# Nanobody variants against a nucleotidyltransferase domain-containing protein from Actinomycetota

Target sequence: MGSLPVTELRDLLTAHRAAVLDLLARRGAVNPRVFGSVARGDADTASDIDLLIELPGVRPGAELMAVLALAHELSELLGVKVDVVTNRLLRGGLSRAVQDDATPL

Starting nanobody (both chains numbered sequentially): QVQLVESGGGLVQPGRSLRLSCAASGYTGVILRMAWYRQAPGKQRELVASIFITGRTRYADSVKGRFTISRDNGKNTVYLQMNSLKPEDTAVYYCNVNYTDYWGQGTQVTVSS

Here is the predicted structure of the unmutated complex.
């Protein structure tokens, strides 16, 4: 199966919203936002789901592993690739465009 | 200060290959993601391929099966192997790290018969 259209990816997130939020909450993730092509609604661009979250209760030394575990679990749940990042891992370097595009889940 | 230096572009005939590289310097912290974007005249910059620290890759549909992204985490360098080049691949290619606004000069790829 090829990549899903951006509109189908957004519908997938909406359909599984409760399960996604529950999984995030179990790992202490807060303030989830979608960014990238799914957030912008780029027509017919196949892409992964990009999530920006915060992990306030996770020590900085453990944050990378927590992010990778969340990415894996969310990908399994949704059946599509999901990439997860935090501002702390990215050292606050997210572009203004990405920050402006980011949409609460 | 973060610097991104793209190289490897050129003028080639359709069906040929090029290998792009980009070295990132001056970035502190973990480079979680490296990516290639391209911009043709009069068009928006678009994602071509990305690669995460785990090795997981993503490709635009237009390049799947023809392009391969890879990275050398020890050198903070990302590569793009571009096979079976088409005129539609003509663009300036830029690399990016961690979704930042840091951009280099790019490297021109021109595919024409």
């Amino acid at each position: 199966m090829g990549s899903l259209p951006v509109t189908e990816l957004r519908d997938l997130l909406t359909a599984h919203r409760a399960a996604v939020l529950d999984l995030l909450a179990r790992r202490g993730a807060v303030n989830p936002r979608v960014f990238g092509s799914v957030a912008r609604g780029d027509a017919d661009t196949a892409s992964d789901i990009d999530l920006l979250i915060e992990l306030p209760g996770v020590r900085p030394g453990a944050e990378l592993m927590a992010v990778l575990a969340l990415a894996h679990e969310l990908s399994e749940l949704l059946g599509v690739k999901v990439d997860v990042v935090t501002n702390r891992l990215l050292r606050g370097g997210l572009s203004r465009a990405v920050q402006d595009d980011a949409t609460p889940l | 200060q973060v610097q991104l230096v793209e190289s490897g572009g050129g003028l080639v005939q359709p069906g040929r290959s090029l290998r792009l590289s980009c070295a990132a310097s001056g970035y502190t912290g973990v480079i979680l993601r490296m990516a290639w974007y391209r911009q043709a005249p009069g068009k928006q910059r678009e994602l071509v391929a990305s690669i995460f620290i785990t090795g997981r890759t993503r490709y635009a549909d237009s390049v799947k099966g023809r392009f391969t992204i890879s990275r050398d985490n020890g050198k903070n360098t990302v590569y793009l192997q571009m096979n079976s080049l088409k005129p539609e691949d003509t663009a300036v290619y830029y690399c990016n790290v961690n979704y930042t606004d840091y951009w280099g000069q790019g490297t021109q790829v021109t595919v024409s018969s």

All structures and binding changes described here are computed, not measured.

## 1. G29R

When it comes to G29R, predicted binding gets much worse. The nanobody's G29, in CDR1, only grazes target R91, and with arginine the model finds no reliable complex. A long, positive side chain may be crowded or repelled there. The starting design remains the parent, the best design so far.

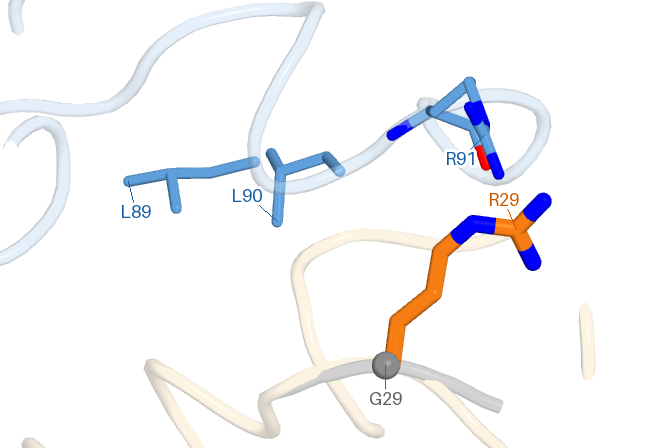
G29R near target L89, L90 and R91, with the old side chain gray, the new one orange and target residues blue. Only one of the repeated predictions is pictured each time, with dashes for its possible hydrogen bonds; some don't hold up in repeat predictions, and the text doesn't count them.

## 2. D101S

The D101S mutation compromises predicted affinity. In CDR3, D101 rests against target S95 and hydrogen-bonds to the backbone of target R96. The variant has no dependable placement, perhaps because serine is too short to keep that bond. D101 stays.

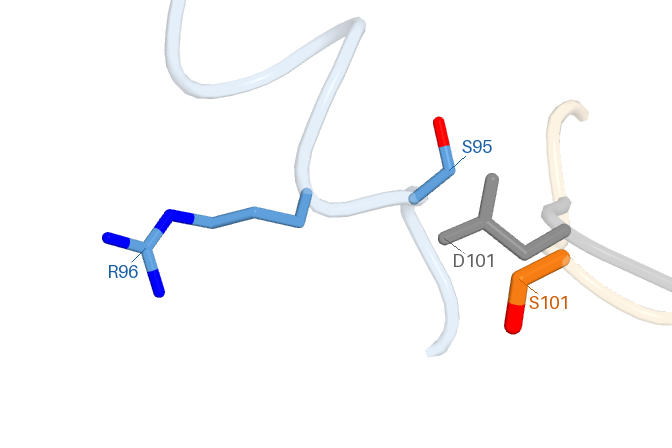
D101S beside target S95 and R96.

## 3. R58Q

The short version for R58Q: much worse predicted binding. CDR2's R58 forms salt bridges with an acidic patch, target D48, D50 and D83. Neutral glutamine cannot pair with those charges, which plausibly explains the uncertain docking. The parent is kept.

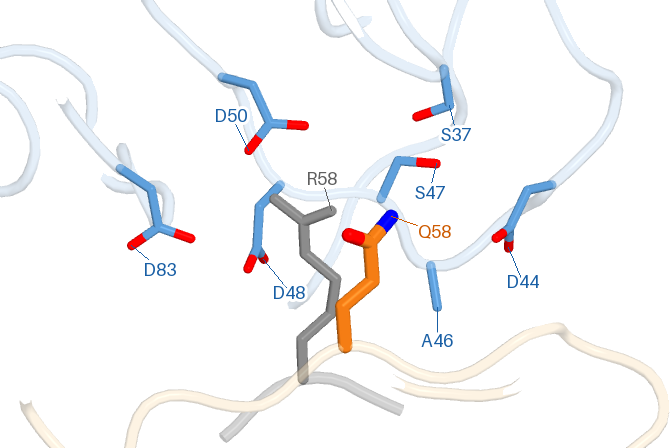
R58Q facing target D48, D50 and D83.

## 4. T28E + T54F + Y99H

For T28E + T54F + Y99H, the prediction is that binding worsens sharply. In the parent, T28 brushes target R91, T54 meets target L68, and CDR3's Y99 lies against hydrophobic target F35, L90 and L94. Histidine offers less nonpolar surface than tyrosine, but no mutation can be singled out for the unreliable complex. None is retained.

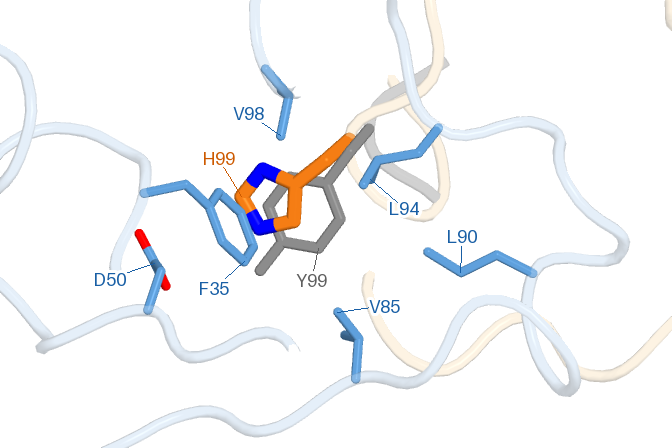
Y99H among target F35, L90 and L94.

## 5. L32F

With L32F, modelled binding gets far worse. CDR1's L32 sits against V85 on a target strand, whereas the variant cannot be placed with confidence. Phenylalanine is also hydrophobic, so its bulk and shape are the likelier problem. Leucine stays.

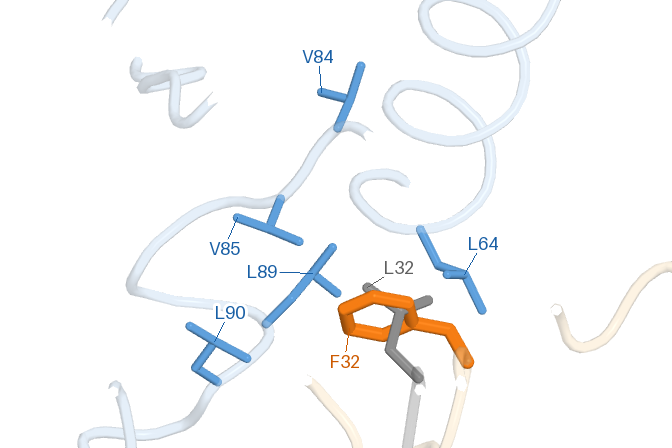
L32F near target V85, L89 and L90.

## 6. T54D

The T54D mutation boosts predicted affinity. This CDR2 position touches L68 on a target helix both before and after. Elsewhere, framework D61 gains a hydrogen bond to target S3, and the nanobody's R56 loses contact with target K81. Aspartate is an odd partner for leucine, and the contacts do not clearly explain the gain. This variant becomes the parent.

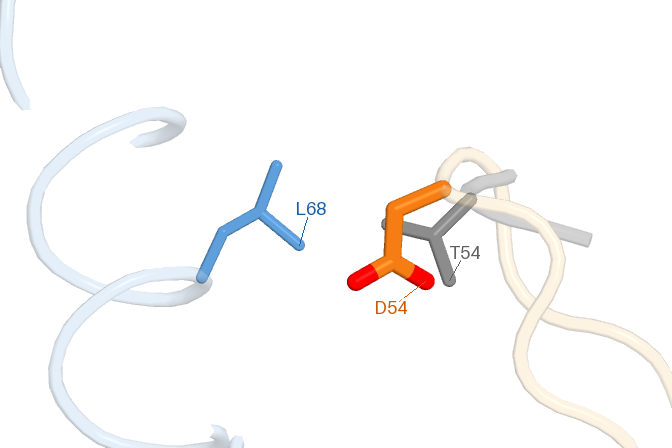
T54D beside target L68.

## 7. R58Y

The short version for R58Y: binding is predicted to be far weaker. Tyrosine is large and can hydrogen-bond, but lacks the charge that arginine brings to target D48, D50 and D83. As with glutamine, no convincing complex emerges, suggesting that charge matters here. R58 stays.

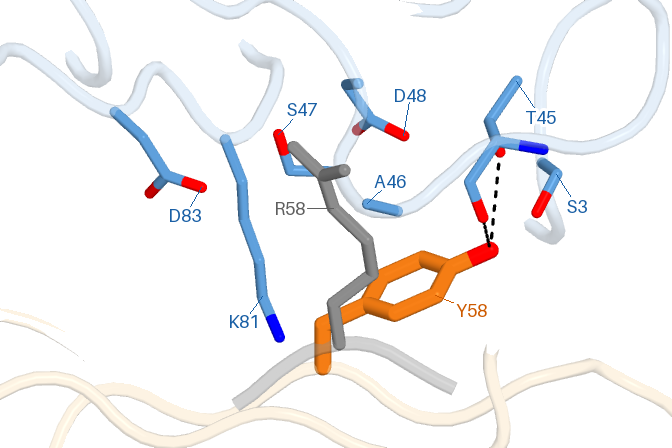
R58Y near target D48, K81 and D83.

## 8. T28S + T57N + Y99D

The computed consequence of T28S + T57N + Y99D is that binding worsens greatly, with no trustworthy docking. The parent's T28 skims target R91, T57 hydrogen-bonds through its backbone to target K81, and Y99 contacts target F35 and L94. Aspartate at 99 would put negative charge in a hydrophobic spot near target D50, though its effect is not isolated. The parent stands.

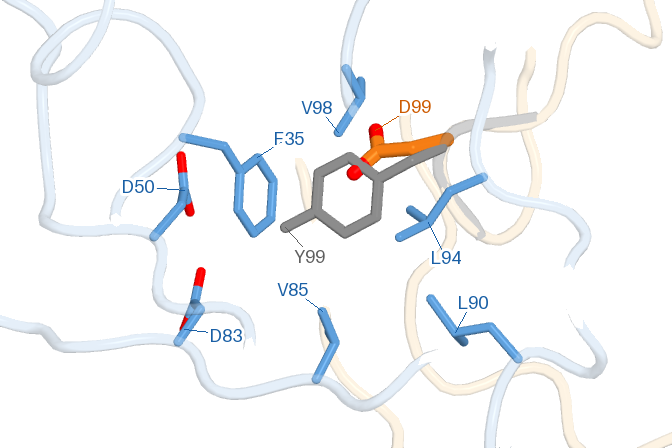
Y99D laid onto the parent's pose, near target F35, D50 and L94.

## 9. L32Q + F52W + R56K

When it comes to L32Q + F52W + R56K, predicted binding falls steeply. In the parent, L32 contacts target V85, L89 and L90, F52 leans on target D83, and R56 bonds to target D83 and the V82 backbone. Added polarity at 32 or bulk at 52 could underlie the uncertain placement, but the effects cannot be separated. All are discarded.

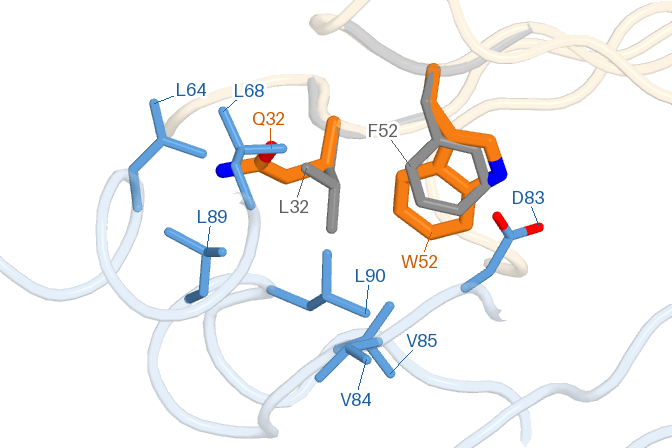
L32Q + F52W laid onto the parent's pose, near target D83, V85, L89 and L90.

## 10. Y27P + D54N + T100L

The Y27P + D54N + T100L combination severely compromises predicted affinity. The parent's Y27 hydrogen-bonds to the target L90 backbone, D54 touches target L68, and T100 touches target G93. Proline could stiffen CDR1 and leucine could crowd the target loop, but without a reliable structure the cause stays open. The parent is unchanged.

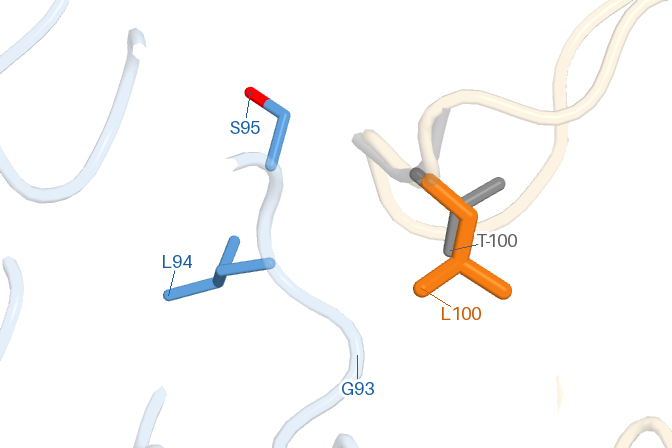
T100L laid onto the parent's pose, beside target G93, L94 and S95.

## 11. Y59F

The short version for Y59F: no expected change in binding. CDR2's Y59 has no consistent target contact, and phenylalanine only brushes target T45 and A46. The hydroxyl seems to contribute little, and the parent keeps Y59.

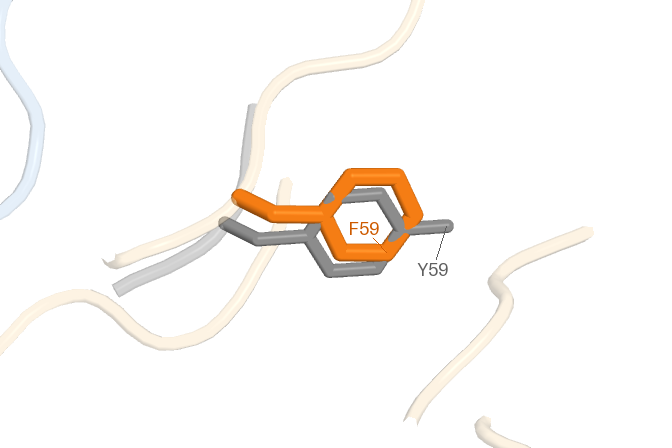
Y59F, with no target residue close enough to draw.

## 12. T100S

For T100S, the model reports that binding holds. CDR3's T100 rests on target G93, while serine lightly touches target G93 and S95. Threonine's methyl group appears dispensable, but the variant does not replace the parent.

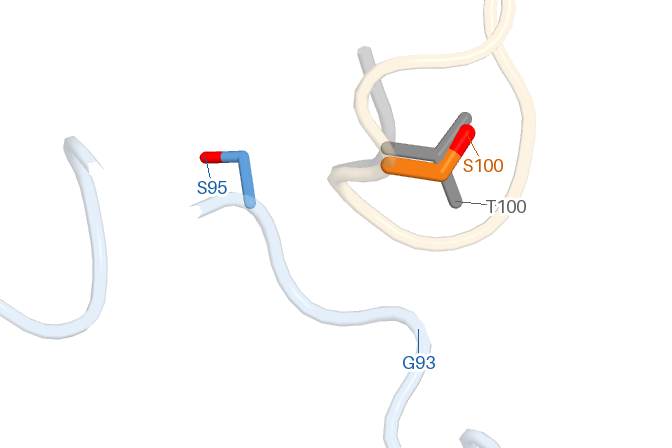
T100S beside target G93 and S95.

## 13. F52Y + R56T + R58S

With F52Y + R56T + R58S, predicted binding gets worse. Y52 keeps the contact with target D83, but T56 only grazes target K81, and S58 trades salt bridges for a hydrogen bond to target D48 and contact with K81. The nanobody's Y99 gains a hydrogen bond to target D50, while T57 loses its bond to target K81. Losing both positive charges plausibly hurts, although docking is evidently possible without R58. The parent stays.

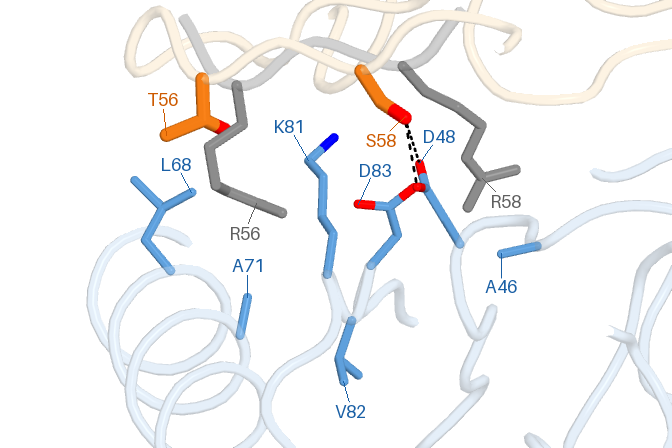
R56T + R58S near target D48, K81, V82 and D83.

## 14. D54Y

The D54Y mutation greatly compromises predicted affinity. Tyrosine keeps the contact with target L68 and also reaches target L64, while the nanobody's L32 loses target L90. The ring may nudge the nanobody out of position, so added hydrophobic contact need not help. D54 stays.

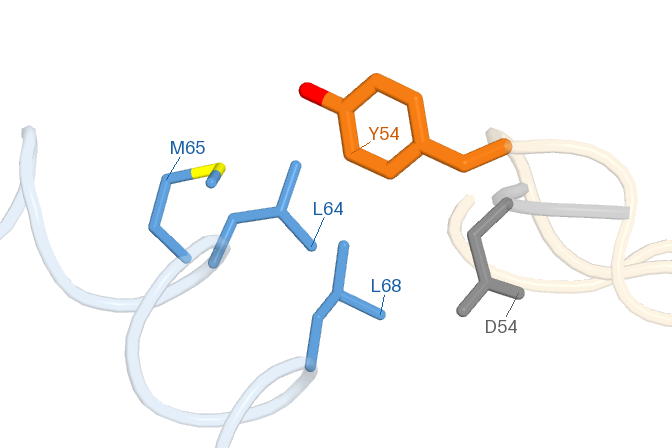
D54Y against target L64 and L68.

## 15. R56Y

The short version for R56Y: worse predicted binding. Arginine's bonds to target D83 and the V82 backbone give way to a hydrogen bond with target D48 and packing against D48 and K81. The nanobody's D54 also loses target L68, and T57 its bond to target K81, suggesting that the ring unsettles CDR2. The parent is retained.

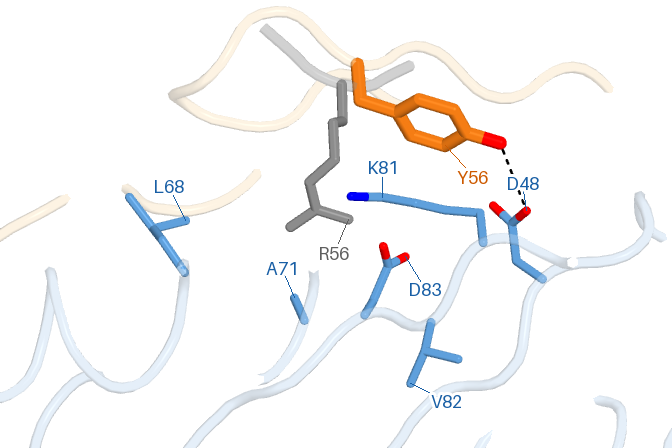
R56Y near target D48, K81, V82 and D83.

## 16. G29A + F52I + Y99W

The modelled consequence of G29A + F52I + Y99W is that binding improves. A29 settles against target L90 and R91, and I52 preserves the contact with target D83. W99 keeps target F35 and L94, adds V85 and L90, and gains further hydrogen bonding to S95. The nanobody's Y27 and L32 lose their links to target L90. Fuller hydrophobic packing is a reasonable explanation, though no mutation earns the credit alone. This variant becomes the parent.

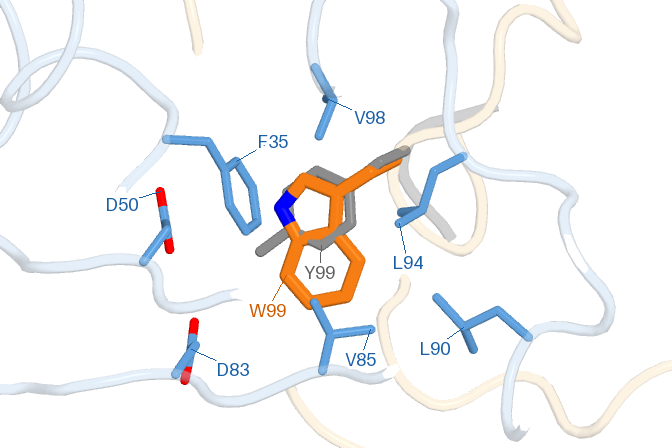
Y99W among target F35, V85, L90 and L94.

## 17. T57G

When it comes to T57G, predicted binding gets worse. The backbone hydrogen bond to target K81 survives, and the nanobody's T28 and K64 gain bonds to target R91 and S3, respectively. However, its R56 loses the bond to the target V82 backbone. Glycine may leave CDR2 too flexible, and T57 stays.

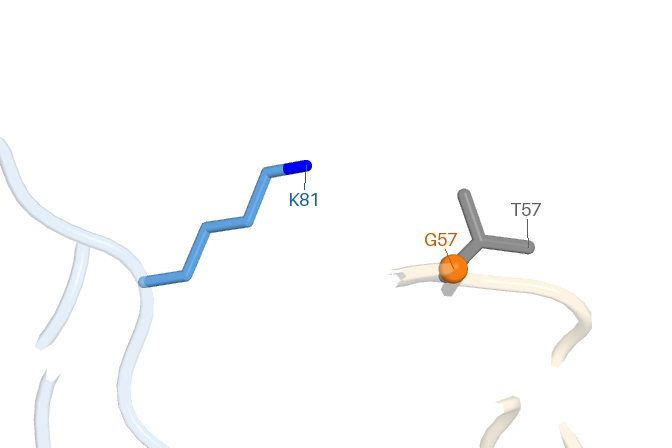
T57G beside target K81.

## 18. T100S

The T100S mutation, made on the current parent, boosts predicted affinity. Again, contact with target G93 gives way to light touches on G93 and S95. The contacts do not explain why a previously neutral mutation helps, though the neighbouring W99 may matter. This variant becomes the parent.

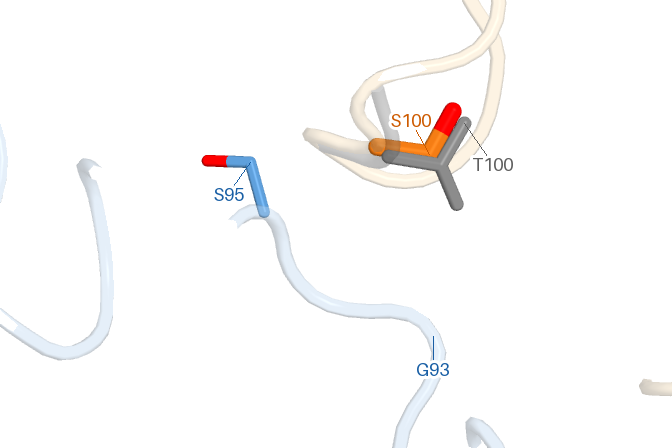
T100S next to target G93 and S95.

## 19. R56I

The short version for R56I: no predicted change in binding. Isoleucine gives up the bonds to target D83 and V82 and just brushes K81. The nanobody's L47 gains a backbone hydrogen bond to target T45 and R58 gains contact with target K81, while W99 loses a bond to target S95. These shifts may balance out, so the salt bridge seems dispensable in this parent. R56 is kept.

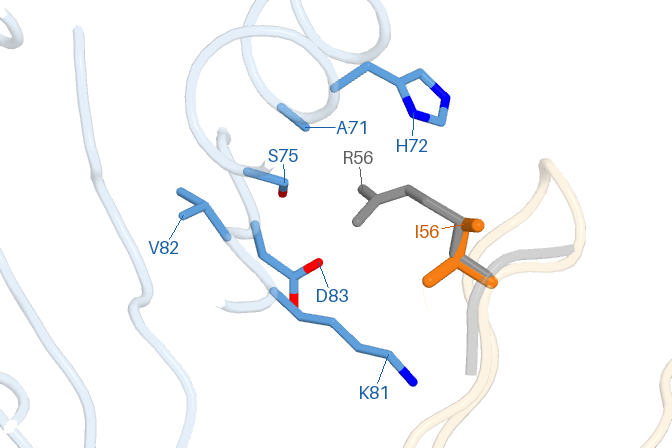
R56I near target K81, V82 and D83.

## The final design

The best design is variant 18, carrying G29A + F52I + T54D + Y99W + T100S. It has a confidently modelled interface and is predicted to bind far better than the start.

Final nanobody: QVQLVESGGGLVQPGRSLRLSCAASGYTAVILRMAWYRQAPGKQRELVASIIIDGRTRYADSVKGRFTISRDNGKNTVYLQMNSLKPEDTAVYYCNVNWSDYWGQGTQVTVSS

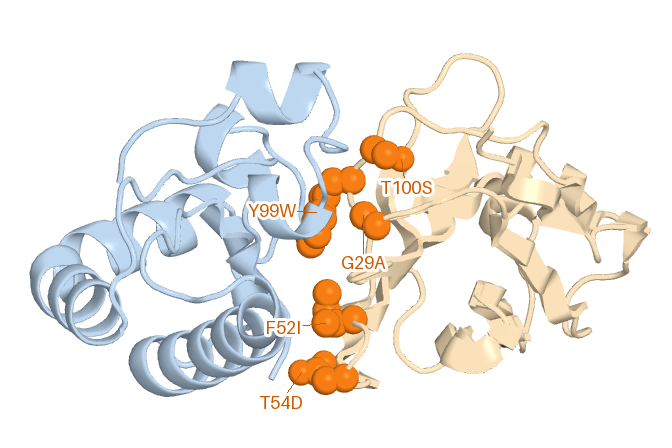
The final complex, with the target pale blue, the nanobody pale orange and side chains that differ from the start as orange spheres.

## What this target wants

The predictions favor covering the hydrophobic surface of target F35, V85, L90 and L94 with a large aromatic at nanobody position 99, supported by leucine at 32 and a small residue at 29. They favor arginine at 58, facing target D48 and D50, and aspartate at 101, bonding to the target R96 backbone.

In the rest of CDR2, they favor aspartate at 54 beside target L68 and threonine at 57, with isoleucine accommodated at 52. Position 56 accepts arginine or isoleucine. At 100, serine is neutral or helpful depending on the parent.

They argue against arginine at 29, phenylalanine at 32, tyrosine at 54 or 56, glycine at 57, neutral residues at 58 and serine at 101. Histidine and aspartate at 99 are also suspect, though seen only alongside other mutations.